# Substitutions in a nanobody against an NlpC/P60 family protein

The target was an NlpC/P60 family protein from Enterobacterales, possibly a single domain of it, and the binder was a nanobody (VHH). All structures and binding effects here came from computation, with nothing measured.

Target sequence: STSEQQETGKSISRAQLRTGDLVLFRAGSTGRHVGIYLGNNQFVHASTSSGLTISSMDEPYWKKRYNEARRVLSRS

Starting nanobody: QLQLVESGGGLVQAGGSLRLSCTASGSADLMGWFRQGPGKEREFVAYIQWSSGSTYYADSVKGRFTISRDNAKNTLYLQMNSLKSEDTAVYYCAAIDLTDNPTAVWGKGTRVTVSS

Predicted starting complex, target first:
Amino acid sequence: STSEQQETGKSISRAQLRTGDLVLFRAGSTGRHVGIYLGNNQFVHASTSSGLTISSMDEPYWKKRYNEARRVLSRS
Amino acid sequence: QLQLVESGGGLVQAGGSLRLSCTASGSADLMGWFRQGPGKEREFVAYIQWSSGSTYYADSVKGRFTISRDNAKNTLYLQMNSLKSEDTAVYYCAAIDLTDNPTAVWGKGTRVTVSS
Repeated sequence: STSEQQETGKSISRAQLRTGDLVLFRAGSTGRHVGIYLGNNQFVHASTSSGLTISSMDEPYWKKRYNEARRVLSRS
Repeated sequence: QLQLVESGGGLVQAGGSLRLSCTASGSADLMGWFRQGPGKEREFVAYIQWSSGSTYYADSVKGRFTISRDNAKNTLYLQMNSLKSEDTAVYYCAAIDLTDNPTAVWGKGTRVTVSS
């Protein structure tokens, strides 16, 4: 439940992405793959073979599979 | 609930050094530093994968900043050397779990001011 509350942040359009936003892709064995937006169309995510890696949202593989973005609200 | 407390910010002259700390109340898969300068958007600085120690740096800080961790204290560090005025920002610690239900927790930030 705590994870669900933190994850429920607000939906963010592609044009409104900011560093720290979650980006979700239709990829991987579950059809859901998540990363953290770093700016400049880059995101960090966990690969199945090598741990954390940085990829580009402009790369055809990720561009084709982009689903949505969400922003978890900062603590005040 | 996971909590993050940053410390170590302050005023420092250009060319100087400063070490930031972030103490976590529990564990996370990935921890990192982000920063937001005056009138700017928040930007990535560095991250470390907690289990492996694998690190990555933004190009703007590579060679000058070093991220590290102390597993026993659940503490993340950022050693900042050769500071420049453009490094002036509020620095935020972040803890991230990259699961099916991804979550991110942010600290309140610690202010770093680099004066010339």

Numbering runs sequentially along each chain, without an antibody scheme. The site was a largely hydrophobic stretch of target strands, including Val34, Ile36, Leu38, Val44, Leu52 and Ile54, bordered by loops. Each variant was built on, and compared with, the best design so far, called the reference.

## 1. L30K/I96L

Binder Leu30 rested against target Leu52, and binder Ile96 against target Ile36. Altering them by L30K/I96L loosened the predicted grip, so the starting design remained the reference. No reliable binding pose emerged. A charge beside a leucine, or different branching at position 96, may have spoiled the hydrophobic fit.

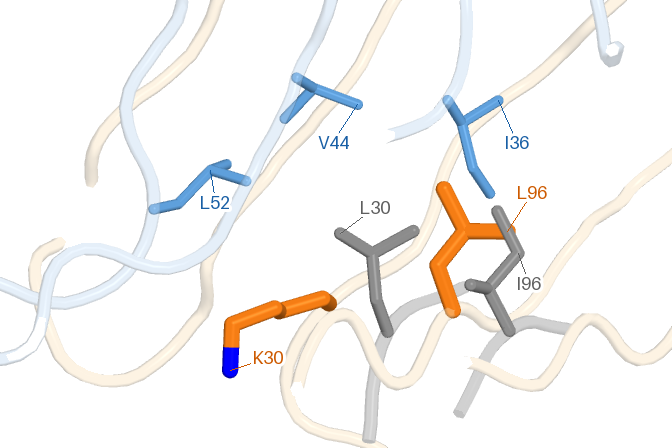
L30K and I96L are shown with old side chains in gray, new ones in orange, and target Ile36, Val44 and Leu52 in blue. Each close-up shows one of several predicted models, with close polar atoms joined by dashes; the text follows the consensus of the predictions, so the two can differ.

## 2. Q49R/A104V

Binder Gln49 lay against target Leu52, while binder Ala104 only grazed target Val72. The Q49R/A104V variant's predicted affinity rose above the reference, and both substitutions were carried forward.

Arg49 met target Ala46 and hydrogen-bonded to the backbone of target Ser47. Val104 settled against target Leu22 and Val72, and binder Ile96 picked up target Val34. Arginine has the reach to donate to backbone carbonyls, and valine fills more hydrophobic space than alanine, so either could have helped.

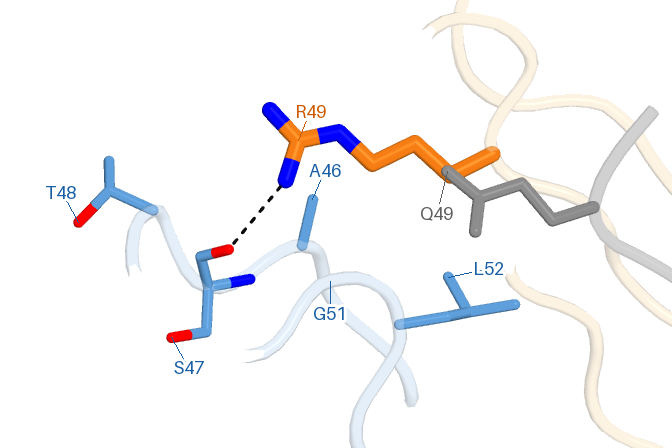
Q49R is shown with target Ala46, Ser47, Thr48, Gly51 and Leu52.

## 3. R49M/P102G

R49M/P102G replaced the arginine engaging target Ala46 and Ser47, and the proline lying against target Arg32 and Val34. Predicted binding suffered, and the pair was dropped. The variant could not be placed with confidence. Methionine lacks arginine's side-chain hydrogen bonds, and glycine frees a loop that proline restrains, both plausible costs.

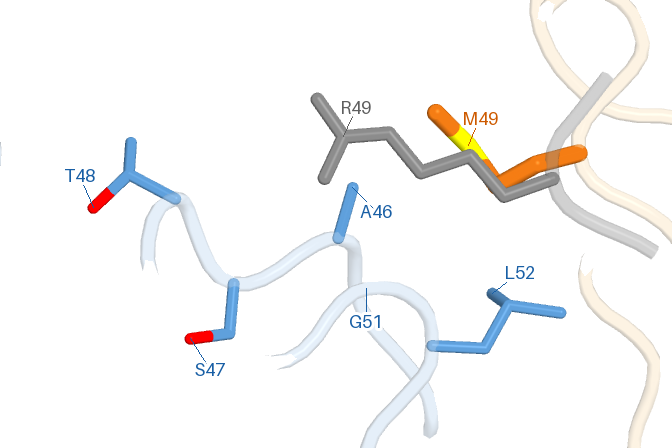
R49M is shown with target Ala46, Ser47, Gly51 and Leu52.

## 4. P102F

P102F alone changed the same proline, next to target Arg32 and Val34. The modelled grip loosened, and Pro102 stayed. There was no dependable pose to inspect, but the binder loop may have needed proline's compact shape or restricted backbone.

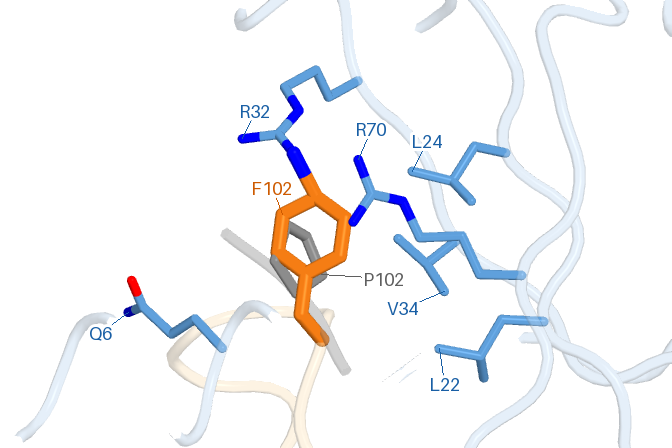
P102F is shown with target Leu22, Leu24, Arg32, Val34 and Arg70.

## 5. T103Y

Binder Thr103 lightly brushed target Leu22 and Val72. The T103Y variant's computed affinity sank below the reference, which was retained.

Tyr103 only skimmed target Val72, and the nanobody shifted. Binder Arg42 gained a backbone hydrogen bond to target Thr19, but binder Arg49 lost target Ala46 and Ser47, and binder Ile96 lost target Val34. Accommodating the ring probably disturbed the seating elsewhere.

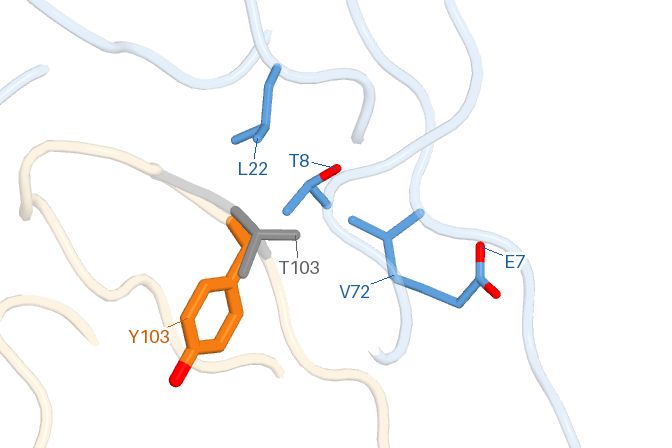
T103Y is shown with target Glu7, Thr8, Leu22 and Val72.

## 6. T99A

T99A trimmed binder Thr99, which had no consistent target partner. Predicted binding was essentially unaffected, and the reference stood. Ala99 just reached target Arg32, while binder Tyr47 lost contact with target Ile36. The threonine side chain apparently contributed little.

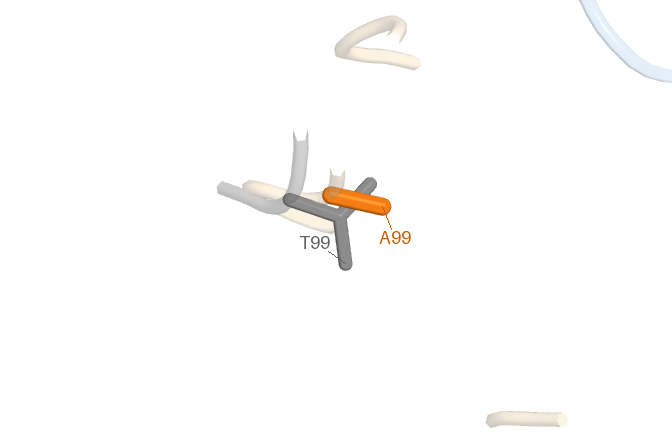
T99A is shown, with no target residue near enough to draw.

## 7. Y47W

Binder Tyr47 sat against target Ile36 and Leu52. Changing it by Y47W tightened the predicted grip, giving a new reference.

Trp47 kept both partners and also reached target Val44. Elsewhere, binder Arg49 added a hydrogen bond to the target Gly51 backbone, and binder Tyr56 and Val104 gained target Leu38 and Ile36, respectively. The larger indole probably covered this aliphatic patch more fully and helped seat its neighbours.

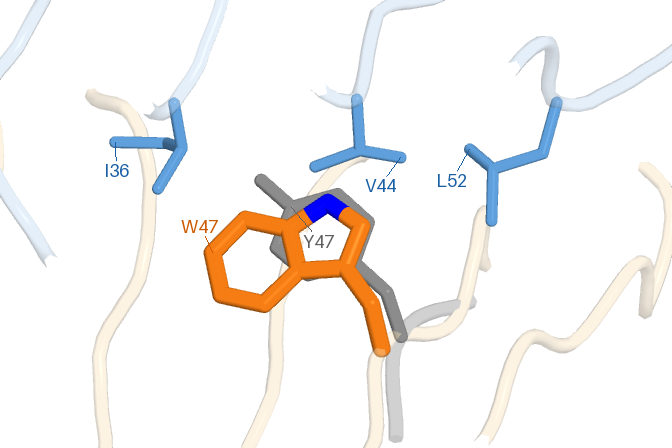
Y47W is shown with target Ile36, Val44 and Leu52.

## 8. I48L/P102N

Binder Ile48 had marginal contact with target Leu52, and binder Pro102 leaned on target Arg32 and Val34. The I48L/P102N variant's predicted affinity fell far below the reference, and it was discarded. No trustworthy pose was found, as with the earlier Pro102 replacements. That pointed toward the lost proline, although I48L may have contributed.

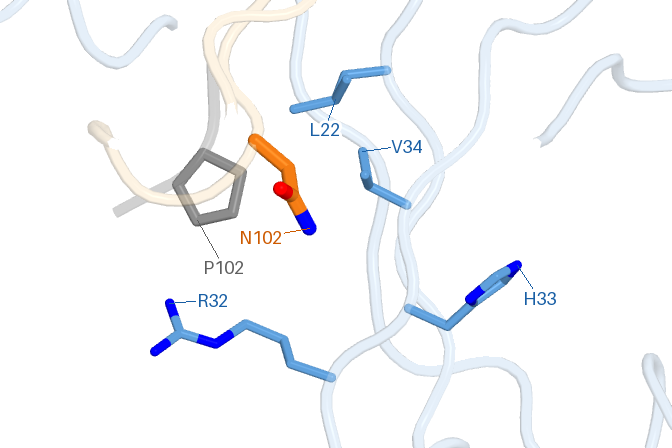
P102N is shown laid onto the earlier design's pose, with target Leu22, Arg32, His33 and Val34.

## 9. S52Q/T103F

Binder Ser52 grazed target Ser50 and Gly51, while binder Thr103 skimmed target Glu7, Thr8, Leu22 and Val72. With S52Q/T103F, modelled binding suffered badly, and neither substitution was kept.

Neither new residue held a steady contact, and the nanobody moved. Binder Leu30 traded target Ala46 for Leu52, and binder Arg49 lost target Leu52 and its bond to Gly51. New contacts from binder Arg42 and Leu98 to target Thr19 and Val34 did not compensate. The resemblance to T103Y suggested that an aromatic ring at 103 was again disruptive.

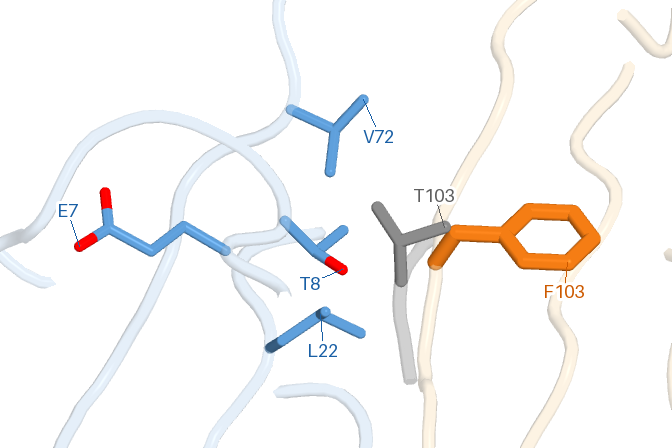
T103F is shown with target Glu7, Thr8, Leu22 and Val72.

## 10. S52L/V104F

S52L/V104F enlarged the serine bordering target Ser50 and Gly51, and the valine nestled against target Ile36 and Val72. The predicted grip loosened greatly, leaving the reference unchanged. No convincing pose resulted. Phenylalanine may have overfilled the valine's space, though its effect could not be separated from that of binder Leu52.

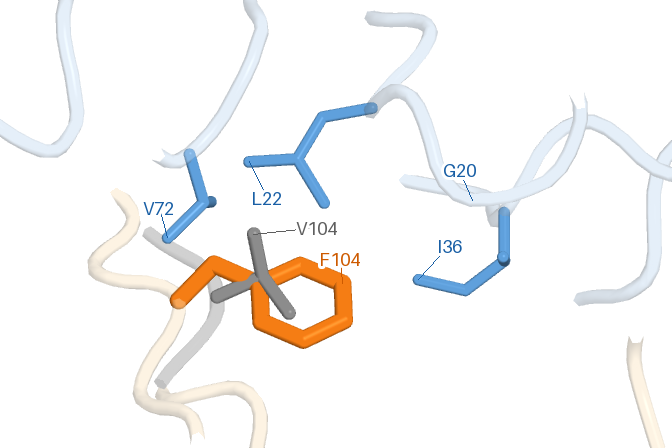
V104F is shown with target Gly20, Leu22, Ile36 and Val72.

## 11. S54N/T103N

Binder Ser54 lay against target Gly51 and Leu52, and binder Thr103 lightly touched target Glu7, Thr8, Leu22 and Val72. The S54N/T103N variant's expected affinity dropped below the reference, and it was set aside.

Asn54 barely reached the serine's partners, and Asn103 stayed peripheral. Binder Ile96 gained target Gly35, but binder Arg49 lost its bond to target Gly51, and binder Tyr56 lost target Leu38. The smaller serine may have allowed a closer approach to the target backbone.

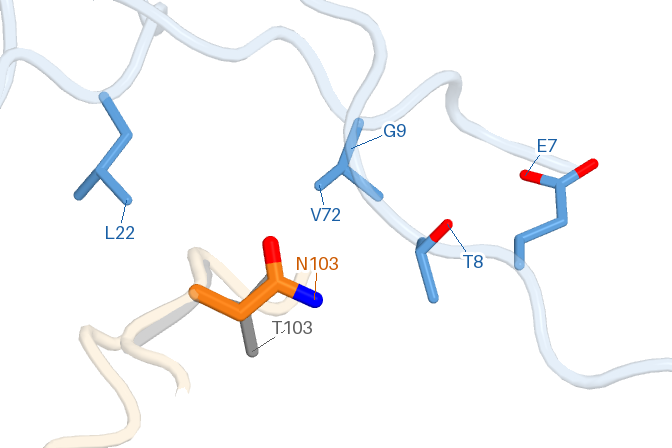
T103N is shown with target Glu7, Thr8, Gly9, Leu22 and Val72.

## 12. T103Y/V104E

T103Y/V104E replaced that same peripheral threonine and the valine contacting target Ile36 and Val72. Predicted binding suffered heavily, and the reference held. The complex had no reliable pose. Tyr103 had already been unfavorable alone, and burying a carboxylate among hydrophobic side chains likely added to the cost.

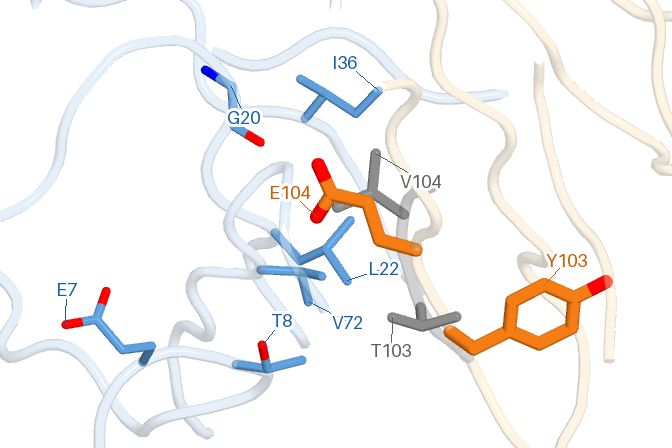
T103Y and V104E are shown with target Glu7, Thr8, Leu22, Ile36 and Val72.

## 13. W47Y/T103D

Binder Trp47 covered target Ile36, Val44 and Leu52, while binder Thr103's light contacts included target Glu7 and Thr8. W47Y/T103D loosened the computed grip sharply and was not kept.

Tyr47 missed target Val44, and Asp103 brushed only target Leu22 and Val72. Binder Val104 gained target Leu22, but binder Arg49 lost its bond to target Gly51, and binder Ser54 and Tyr56 lost target Leu52 and Leu38. Beyond the smaller ring, repulsion between aspartate and target Glu7 may have mattered.

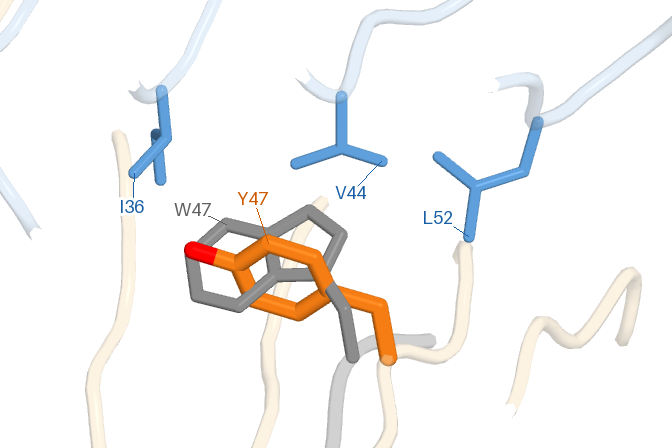
W47Y is shown with target Ile36, Val44 and Leu52.

## 14. S52H/T55I

Binder Ser52 made glancing contact with target Ser50 and Gly51, as binder Thr55 did with target Leu52. The S52H/T55I variant's predicted affinity climbed above the reference, and both substitutions were adopted.

His52 rested on target Gly51, whereas Ile55 still hardly touched target Leu52. Binder Lys108 gained target Ser76, and binder Tyr56 lost target Leu38. A flat imidazole may suit the exposed backbone at a glycine, but neither substitution was tested alone.

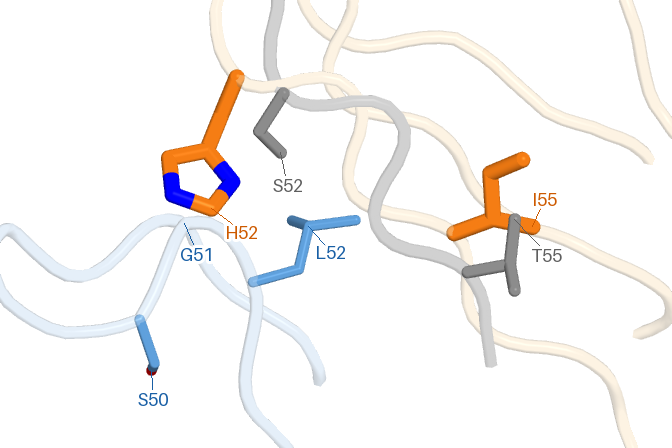
S52H and T55I are shown with target Ser50, Gly51 and Leu52.

## 15. R49Q/V105Y

Binder Arg49 ran along target Ala46, Gly51 and Leu52, hydrogen-bonding to the Ser47 and Gly51 backbones; binder Val105 had no steady partner. With R49Q/V105Y, predicted binding suffered severely, and the pair was rejected.

Gln49 touched target Leu52 and bonded to its backbone, while Tyr105 found no lasting contact. Binder Phe34 and Ser54 lost target Ile36 and Gly51, and binder Asn101 lost its hydrogen bond to target Arg70. Losing arginine's reach was the likelier cause, though Tyr105 could have acted indirectly.

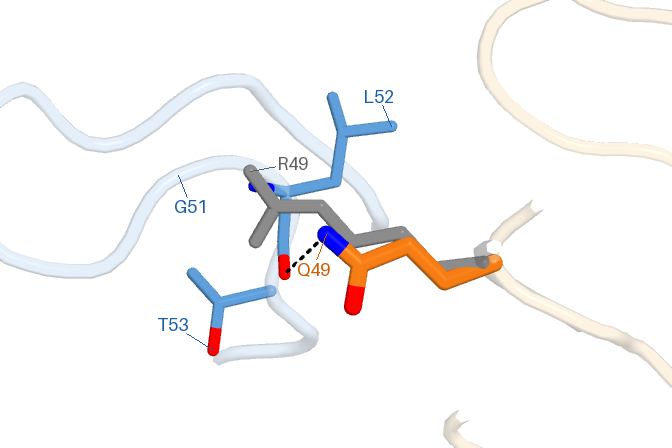
R49Q is shown with the old binder laid onto the new pose, beside target Gly51, Leu52 and Thr53.

## 16. W47Y/H52D

W47Y/H52D altered the tryptophan spanning target Ile36, Val44 and Leu52, and the histidine on target Gly51. The modelled grip became much looser, so the reference stayed.

Tyr47 again fell short of target Val44, and Asp52 scarcely reached target Gly51. Binder Arg49 and Ser54 also lost that glycine, although binder Ile96 gained target Gly35. Both variants that restored Tyr47 lost the arginine's bond to target Gly51, suggesting that tryptophan supported it.

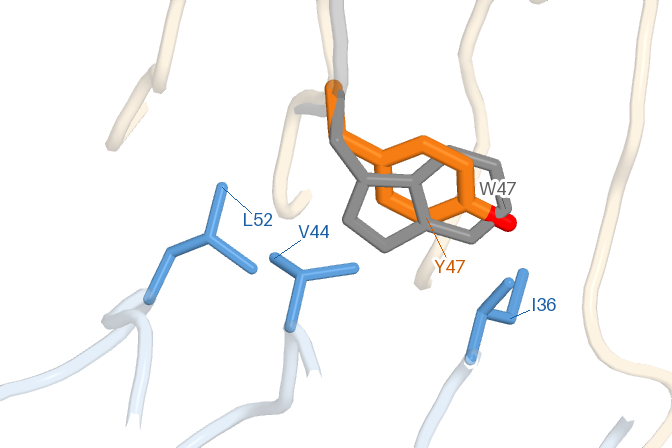
W47Y is shown beside target Ile36, Val44 and Leu52.

## The resulting design and the target's preferences

The best design was variant 14, carrying Y47W/Q49R/S52H/T55I/A104V. It was predicted to bind far better than the start, with moderate confidence in the modelled interface.

Final nanobody: QLQLVESGGGLVQAGGSLRLSCTASGSADLMGWFRQGPGKEREFVAWIRWSHGSIYYADSVKGRFTISRDNAKNTLYLQMNSLKSEDTAVYYCAAIDLTDNPTVVWGKGTRVTVSS

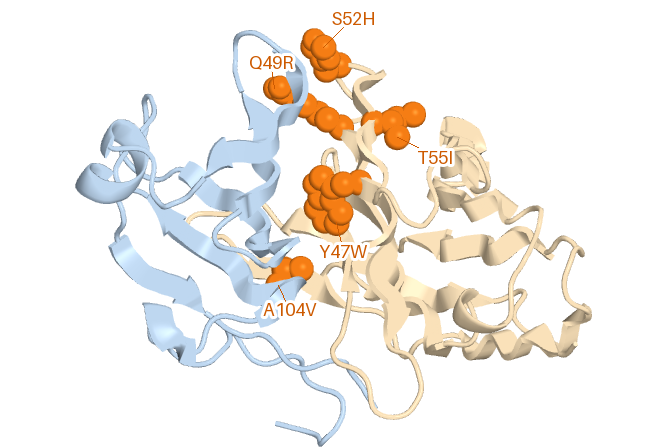
The whole final complex is shown with the target in pale blue, the binder in pale orange, and side chains differing from the start as orange spheres.

The predictions favored a hydrophobic center flanked by hydrogen bonds to the target backbone. Binder position 47 preferred tryptophan over target Ile36, Val44 and Leu52, the only gain isolated to one substitution. Paired substitutions supported a long donor, arginine, at binder position 49 for target Ser47 and Gly51, and a modest hydrophobe, valine, at 104 for target Ile36 and Val72. Near target Gly51, they favored binder His52, accompanied by Ile55, and a small Ser54. Binder Phe34, Phe44, Tyr56 and Trp106 supplied further aromatic contacts but were never varied.

The predictions also favored keeping binder Pro102 and Thr103, since every variant replacing either fared worse, even though the threonine made only light contact. They argued against aromatic bulk at binder positions 102 to 104 and, less certainly because these came in pairs, against lysine at 30 or acidic residues at 52, 103 and 104.